Researcher: The target is a DUF7669 domain-containing protein from Gammaproteobacteria: MERKDKISDAIKRSFKSGERITTKTIITTVQGLYPEIPEGSILPSDFCDNHSNEDPFSGNYHIFNKVSRGIYIVL

The starting nanobody, numbered sequentially along its chain, is: QVQLVESGGGMVQPGGSLRLSCAASGFTVSDYYMSWVRRAPGKGPEWVSDISDGDSTTYYADSVKGRFTISRDNAKNTLYLQMNSLKPEDTALYYCVKIDKTYDEDSRSWGQGTQVTVSS

In silico complex, binder last:
């Protein structure tokens, strides 16, 4: 299982659609389920539907909308 | 201004070795979470290796464990990727990546990449 898959799984298992969560909550939740994933590798913007990463880092999961700095809504 | 310049790529036969360098300016490499990411033609980005800020803990993708080693030289402000036992599937454009995280934002900075071609 790739690192991005583990991050996506952790969020989908932990939160319901419509929940508002913070960057800190995302990081602590992911590490709670997958303690081997370092904090520095967890970038919430990679998982946002309303954010597109620039090449060469395009093609990520879409499990949040970013609503303000450090605040995300689960889709 | 943050600048990352990758170098050390080239053509090599299967089983060969290369050492990639990433010369950094505008920031101190040891203060940031750093990463190597590669992109093969027609494919999406593939994470290769990380080195943490501070304690220098290293992480590797399963496909490169035992063959690649990430390191840094703080005196030269340079990140390295030693690549041994190279395979054709390692052919890619390799990027050095600085991870920027604050409590409310995250982003990447990267260079232009250095091409590694492993010919059979």
């Amino acid at each position: 299982m790739e690192r991005k898959d583990k991050i996506s799984d952790a969020i989908k298992r932990s939160f319901k659609s419509g929940e508002r969560i913070t960057t800190k909550t995302i990081i602590t939740t992911v590490q709670g389920l997958y303690p081997e994933i370092p904090e520095g590798s967890i970038l919430p913007s990679d998982f946002c539907d309303n954010h597109s990463n620039e090449d060469p880092f395009s093609g990520n999961y879409h499990i949040f909308n970013k609503v303000s700095r450090g605040i995300y809504i689960v889709l | 201004q943050v600048q990352l310049v990758e170098s050390g790529g080239g053509m090599v036969q299967p089983g060969g070795s290369l050492r990639l360098s990433c010369a950094a300016s505008g920031f101190t490499v040891s203060d940031y979470y750093m990463s190597w990411v590669r992109r093969a033609p027609g494919k999406g980005p593939e994470w290769v290796s990380d080195i943490s800020d501070g304690d220098s803990t290293t992480y590797y993708a399963d496909s490169v464990k035992g063959r690649f080693t990430i390191s840094r030289d703080n005196a030269k402000n340079t990140l390295y990727l030693q690549m041994n036992s190279l395979k054709p599937e390692d052919t890619a454009l390799y990027y050095c990546v600085k991870i920027d995280k604050t409590y409310d934002e995250d982003s990447r900075s990267w260079g232009q990449g250095t091409q590694v071609t492993v010919s059979s």

Modeller: All structures and outcomes here come from computation, not experiment.

Researcher: Does glutamate in place of the binder's Tyr33, in CDR1, improve complementarity?

Modeller: No, predicted binding worsens greatly. Tyr33 rests against the target's Pro38, Gly40 and Ser41, whereas the mutant cannot be placed reliably. A carboxylate probably substitutes poorly for a ring covering proline and backbone.

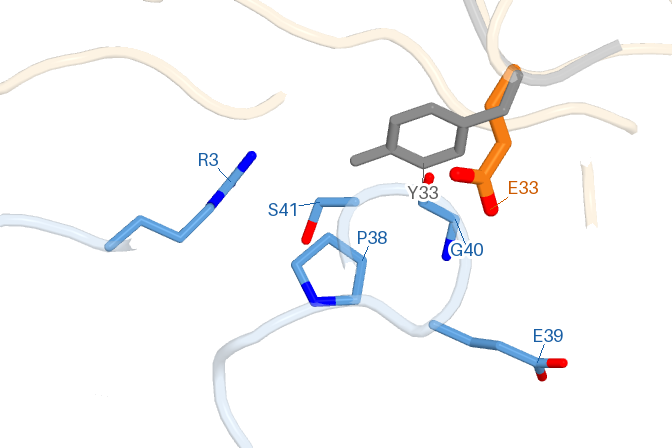
Glutamate (orange) in place of Tyr33 (gray), overlaid on the earlier pose, with target Pro38, Gly40 and Ser41 (blue). Throughout, dashed lines are the polar contacts of just the one model drawn; the text goes by what most predictions agree on, which may be fewer bonds.

Researcher: Claim: with valine in place of Tyr33, the mutant and the incumbent, our best design so far, bind about equally. True or false?

Modeller: False; predicted binding is far worse, with no dependable pose. Valine is hydrophobic, but probably too short to cover that patch.

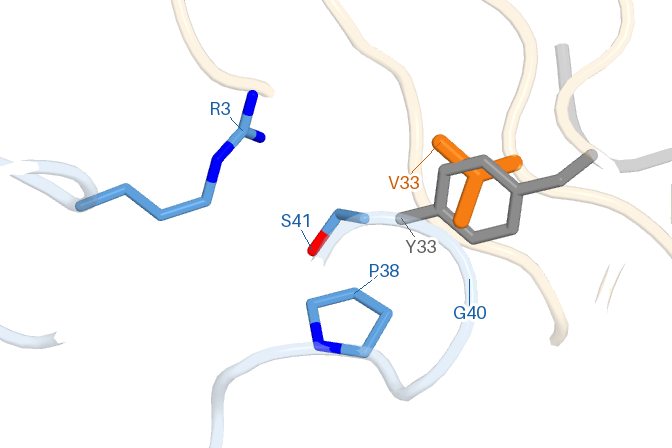
Valine in place of Tyr33, with target Pro38, Gly40 and Ser41.

Researcher: True or false: with phenylalanine in place of Asp106 and tyrosine in place of Arg108, both in CDR3, the binder no longer matches the incumbent.

Modeller: True, it is predicted to bind much less well, and its placement is uncertain. Asp106 touches target Leu43 and hydrogen-bonds to Ser45; Arg108 lies against target Leu43 and Phe57 and forms a salt bridge with Asp46. Both charges disappear together, so neither change alone can be blamed.

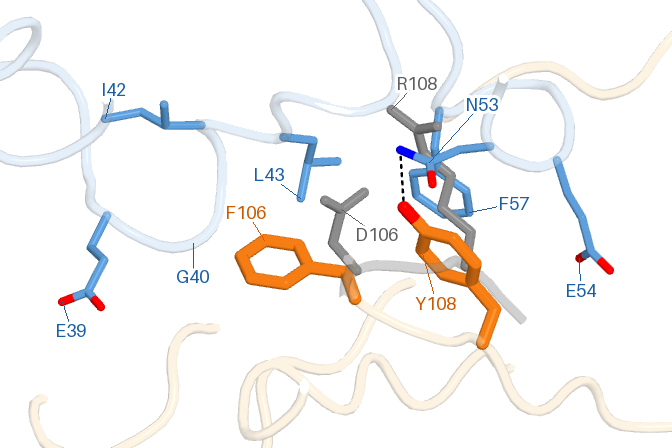
Phenylalanine and tyrosine in place of Asp106 and Arg108, with target Leu43 and Phe57.

Researcher: Does valine in place of Arg108 sacrifice binding strength?

Modeller: Yes, much of the predicted strength goes, and no convincing pose emerges. Short and neutral, valine cannot form the salt bridge to target Asp46.

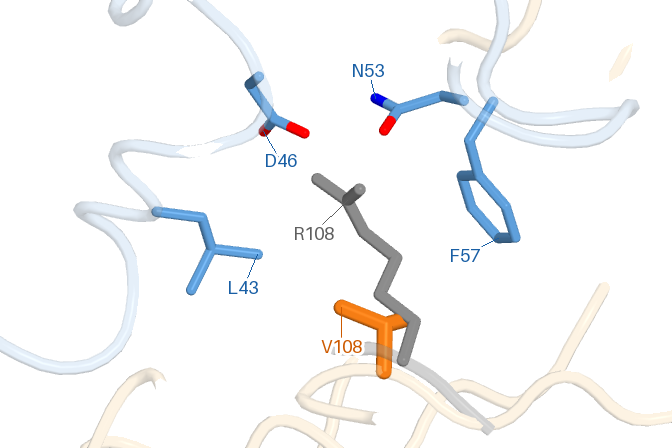
Valine in place of Arg108, overlaid on the earlier pose, with target Leu43, Asp46 and Phe57.

Researcher: Compare serine in place of Tyr33 with the incumbent: which binds more tightly?

Modeller: The incumbent, by a wide predicted margin. The mutant has no settled pose, suggesting that a hydroxyl without the ring is insufficient beside target Pro38.

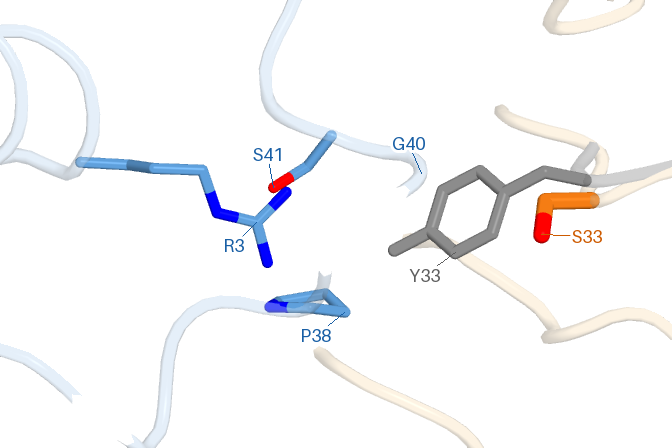
Serine in place of Tyr33, overlaid on the earlier pose, with target Pro38, Gly40 and Ser41.

Researcher: How does binding shift, if at all, with leucine in place of Arg108?

Modeller: Predicted binding shifts sharply downward, leaving the pose unresolved. Leucine could in principle suit target Leu43 and Phe57, but offers Asp46 no partner.

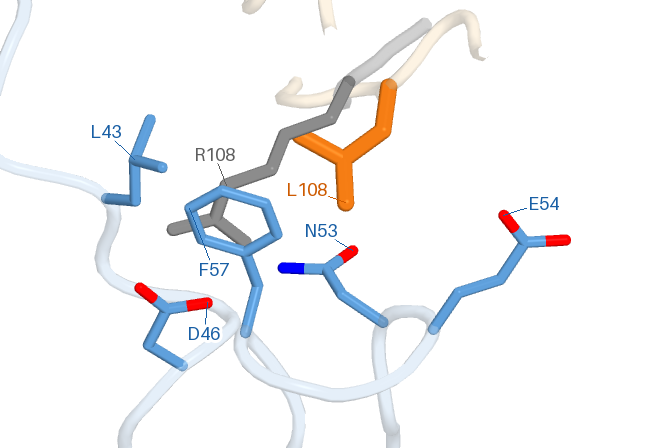
Leucine in place of Arg108, with target Leu43, Asp46 and Phe57.

Researcher: Does glutamate in place of Asp104, in CDR3, improve complementarity?

Modeller: Yes, predicted binding improves, and this mutant becomes the incumbent. Asp104 makes a salt bridge with target Arg69 and a backbone hydrogen bond with Gly70. Glutamate trades these for hydrogen bonds to target Thr23 and Tyr72 while lying against Thr23 and Arg69; its extra methylene probably supplies the reach. Binder Tyr103 also gains contact with target Ile27, although binder Glu105 stops leaning on Arg69.

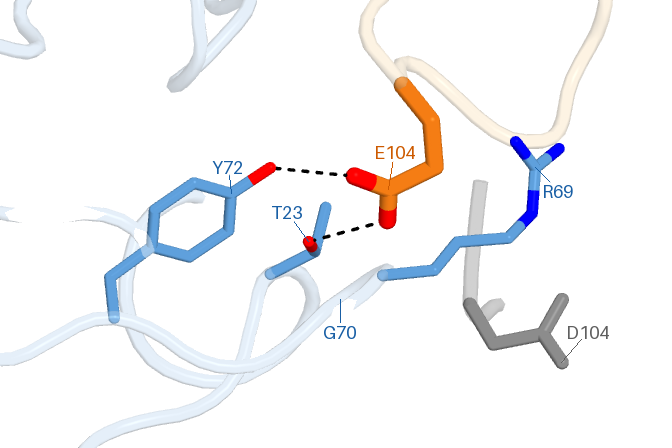
Glutamate in place of Asp104, the old binder overlaid on the new pose, with target Thr23, Arg69, Gly70 and Tyr72.

Researcher: Claim: tryptophan in place of Asp106 leaves binding about equal to this incumbent's. True or false?

Modeller: False; the mutant is predicted to bind worse. In the incumbent, Asp106 now forms a salt bridge with target Arg69. Tryptophan instead touches target Thr23, Ile27, Glu39 and Leu43, while binder Tyr103 loses Ile27. The losses apparently outweigh the gains, even with added contacts from binder Glu104 and Glu105.

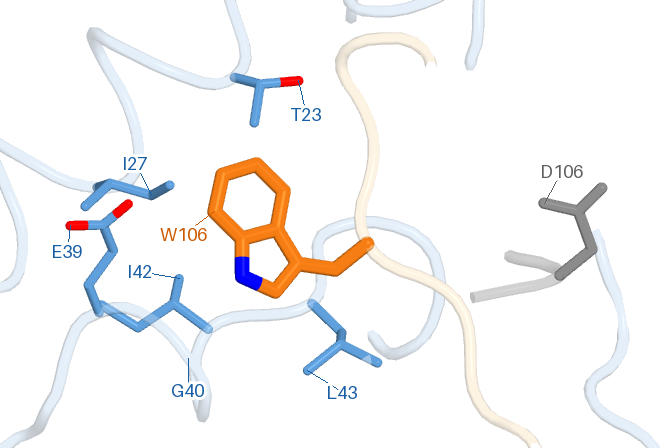
Tryptophan in place of Asp106, the old binder overlaid on the new pose, with target Thr23, Ile27, Glu39 and Leu43.

Researcher: True or false: with asparagine in place of Ile99 and methionine in place of Glu105, both in CDR3, binding falls below the incumbent's.

Modeller: True, predicted binding falls far below, without a trustworthy pose. Ile99 touches target Leu43; Glu105 meets target His51 and pairs with Lys66. Losing hydrophobic contact, charge or both could be responsible.

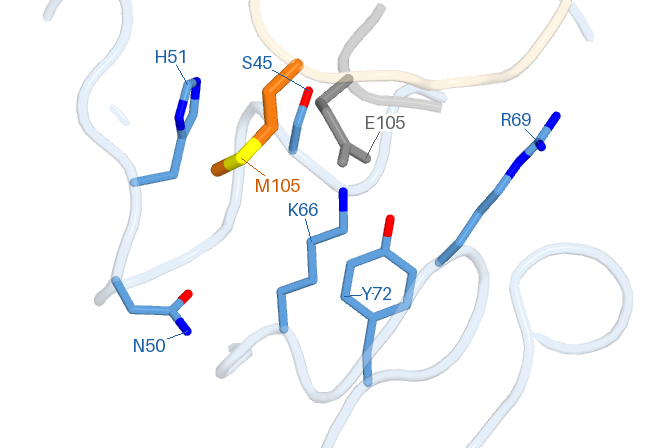
Methionine in place of Glu105, with target His51, Lys66 and Arg69.

Researcher: Do glutamine in place of Ile99 and leucine in place of Asp106 sacrifice strength?

Modeller: Yes, the predicted loss is large, and the pose doubtful. This mutant makes a partner of target Leu43 polar and removes a charged partner of Arg69; the effects cannot be separated.

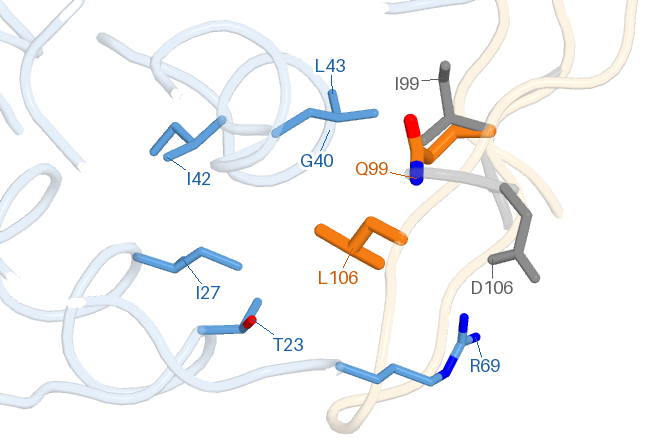
Glutamine and leucine in place of Ile99 and Asp106, overlaid on the earlier pose, with target Leu43 and Arg69.

Researcher: Which binds more tightly, the incumbent or the mutant with leucine in place of Tyr33?

Modeller: Predictions strongly favor the incumbent and give the mutant no reliable placement. Alongside glutamate, valine and serine, leucine suggests that the target patch around Pro38 prefers a broad, flat ring.

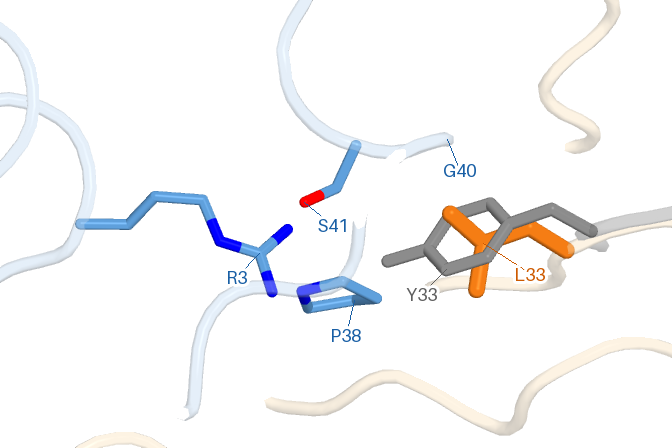
Leucine in place of Tyr33, with target Pro38, Gly40 and Ser41.

Researcher: Can you tell me how binding shifts with lysine in place of Arg108?

Modeller: Predicted binding shifts downward. Lysine still touches target Leu43 and Phe57 and pairs with Asp46, so the contacts alone don't explain the loss. Arginine's flat guanidinium group may fit or hydrogen-bond better.

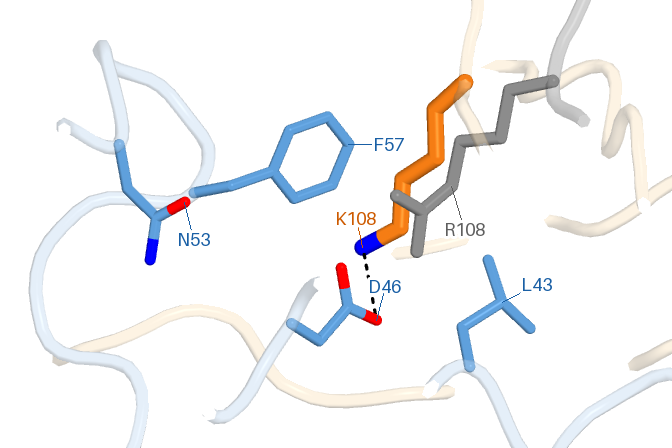
Lysine in place of Arg108, with target Leu43, Asp46 and Phe57.

Researcher: Does methionine in place of Arg108 improve complementarity?

Modeller: No, predicted binding worsens greatly, and no clear pose remains. Methionine is long and flexible like lysine but uncharged, which points to the importance of pairing with target Asp46.

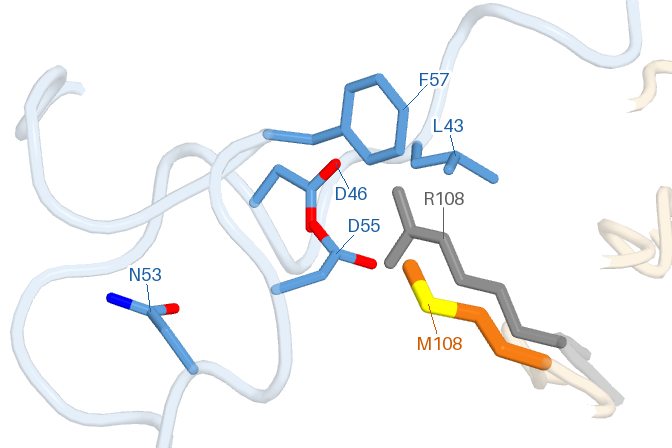
Methionine in place of Arg108, with target Leu43, Asp46 and Phe57.

Researcher: Claim: with binder Glu104 now present, leucine in place of Arg108 binds about as well as the incumbent. True or false?

Modeller: False; predicted binding is again far worse, and placement uncertain. Glu104's hydrogen bonds apparently cannot compensate for losing arginine.

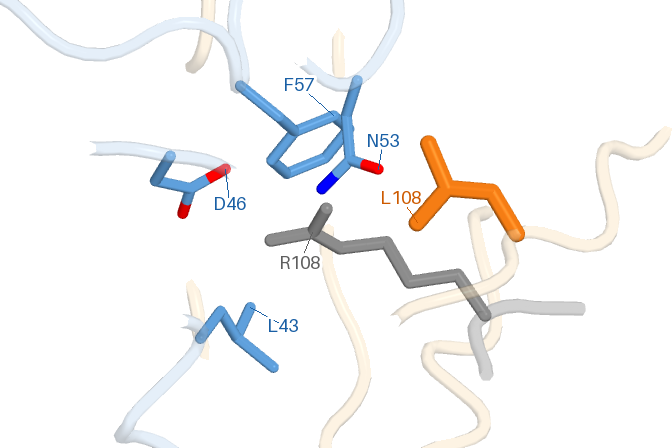
Leucine in place of Arg108, with target Leu43, Asp46 and Phe57.

Researcher: True or false: with glycines in place of Asp53 and Ser56, in CDR2, the binder no longer binds as well as the incumbent.

Modeller: False; it is predicted to bind better and becomes the incumbent. Neither position touches the target consistently, before or after, so direct contacts offer no explanation. Glycine may let the loop adopt a more favorable shape, but neither change can be credited alone.

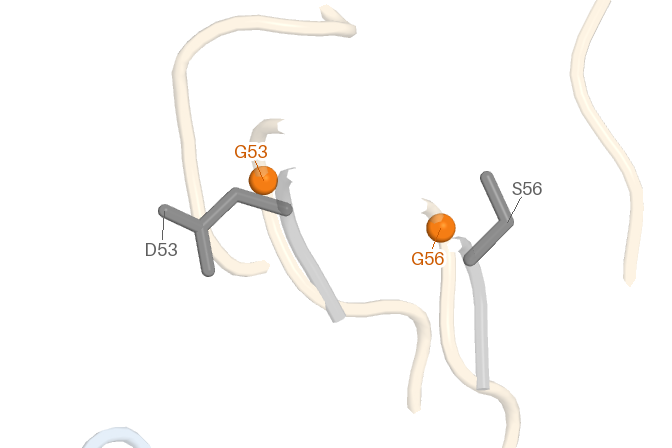
Glycines in place of Asp53 and Ser56, with no target residue close enough to show.

Researcher: Do aspartate in place of Tyr103 and glycine in place of Glu105, both in CDR3, sacrifice strength?

Modeller: Yes, predicted strength drops steeply. In the incumbent, Tyr103 covers target Ile27, Glu39, Gly40 and Leu43 and hydrogen-bonds to Glu39, while Glu105 touches target His51 and pairs with Lys66 and Arg69. Aspartate merely grazes target Arg69 and Gly70, and glycine only brushes Lys66. Binder Glu104 also loses target Thr23 and Tyr72. New backbone-mediated hydrogen bonds from binder Lys101 and Glu104 apparently cannot offset the combined losses.

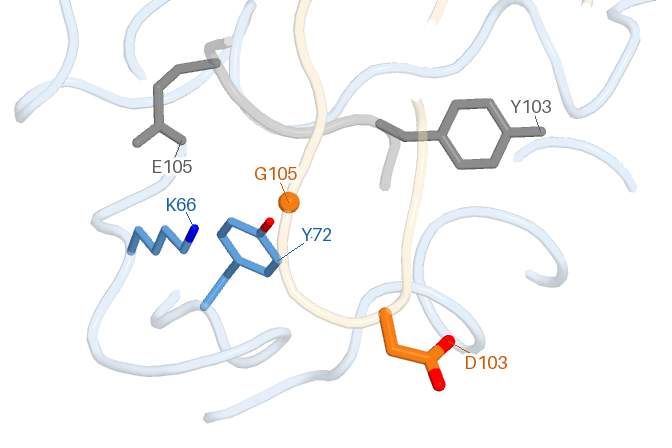
Aspartate and glycine in place of Tyr103 and Glu105, the old binder overlaid on the new pose, with target Lys66 and Tyr72.

Researcher: Which design ranks best overall?

Modeller: The one with glutamate in place of Asp104 and glycines in place of Asp53 and Ser56. It is predicted to bind far better than the start, with moderate confidence in its interface.

Its sequence is: QVQLVESGGGMVQPGGSLRLSCAASGFTVSDYYMSWVRRAPGKGPEWVSDISGGDGTTYYADSVKGRFTISRDNAKNTLYLQMNSLKPEDTALYYCVKIDKTYEEDSRSWGQGTQVTVSS

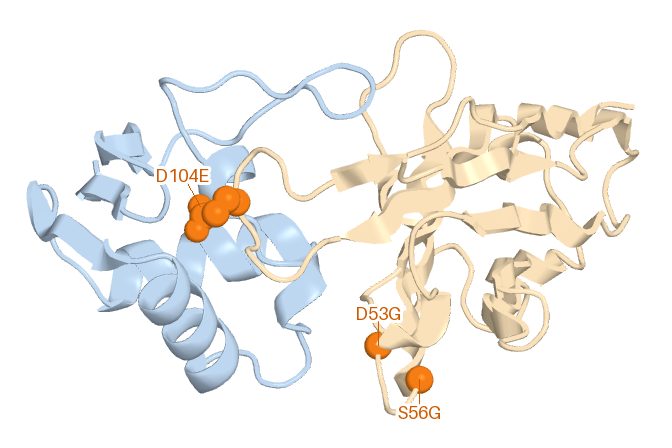
The final complex, target pale blue and binder pale orange, with changed positions 53, 56 and 104 as orange spheres.

Researcher: What does this target want from a binder?

Modeller: The predictions favor tyrosine at binder position 33, over target Pro38 and Gly40, and arginine at 108, joining target Leu43, Phe57 and Asp46. They favor an acidic CDR3 stretch: Glu104 reaching target Thr23 and Tyr72, with Glu105 and Asp106 facing the basic patch of target Lys66 and Arg69. Support for the binder's Glu105, hydrophobic Ile99, aromatic Tyr103 and CDR2 glycines comes from paired changes only.

The modelled interface also uses positions never varied here. Binder framework residues Val37, Pro45, Tyr95 and Trp110 surround target Pro56 and Phe57, while binder Arg39 and Asp50 pair with target Asp55 and Arg3, respectively.

The predictions argue against smaller, nonaromatic residues at 33, neutral residues or even lysine at 108, and trading CDR3's salt bridges for hydrophobic bulk.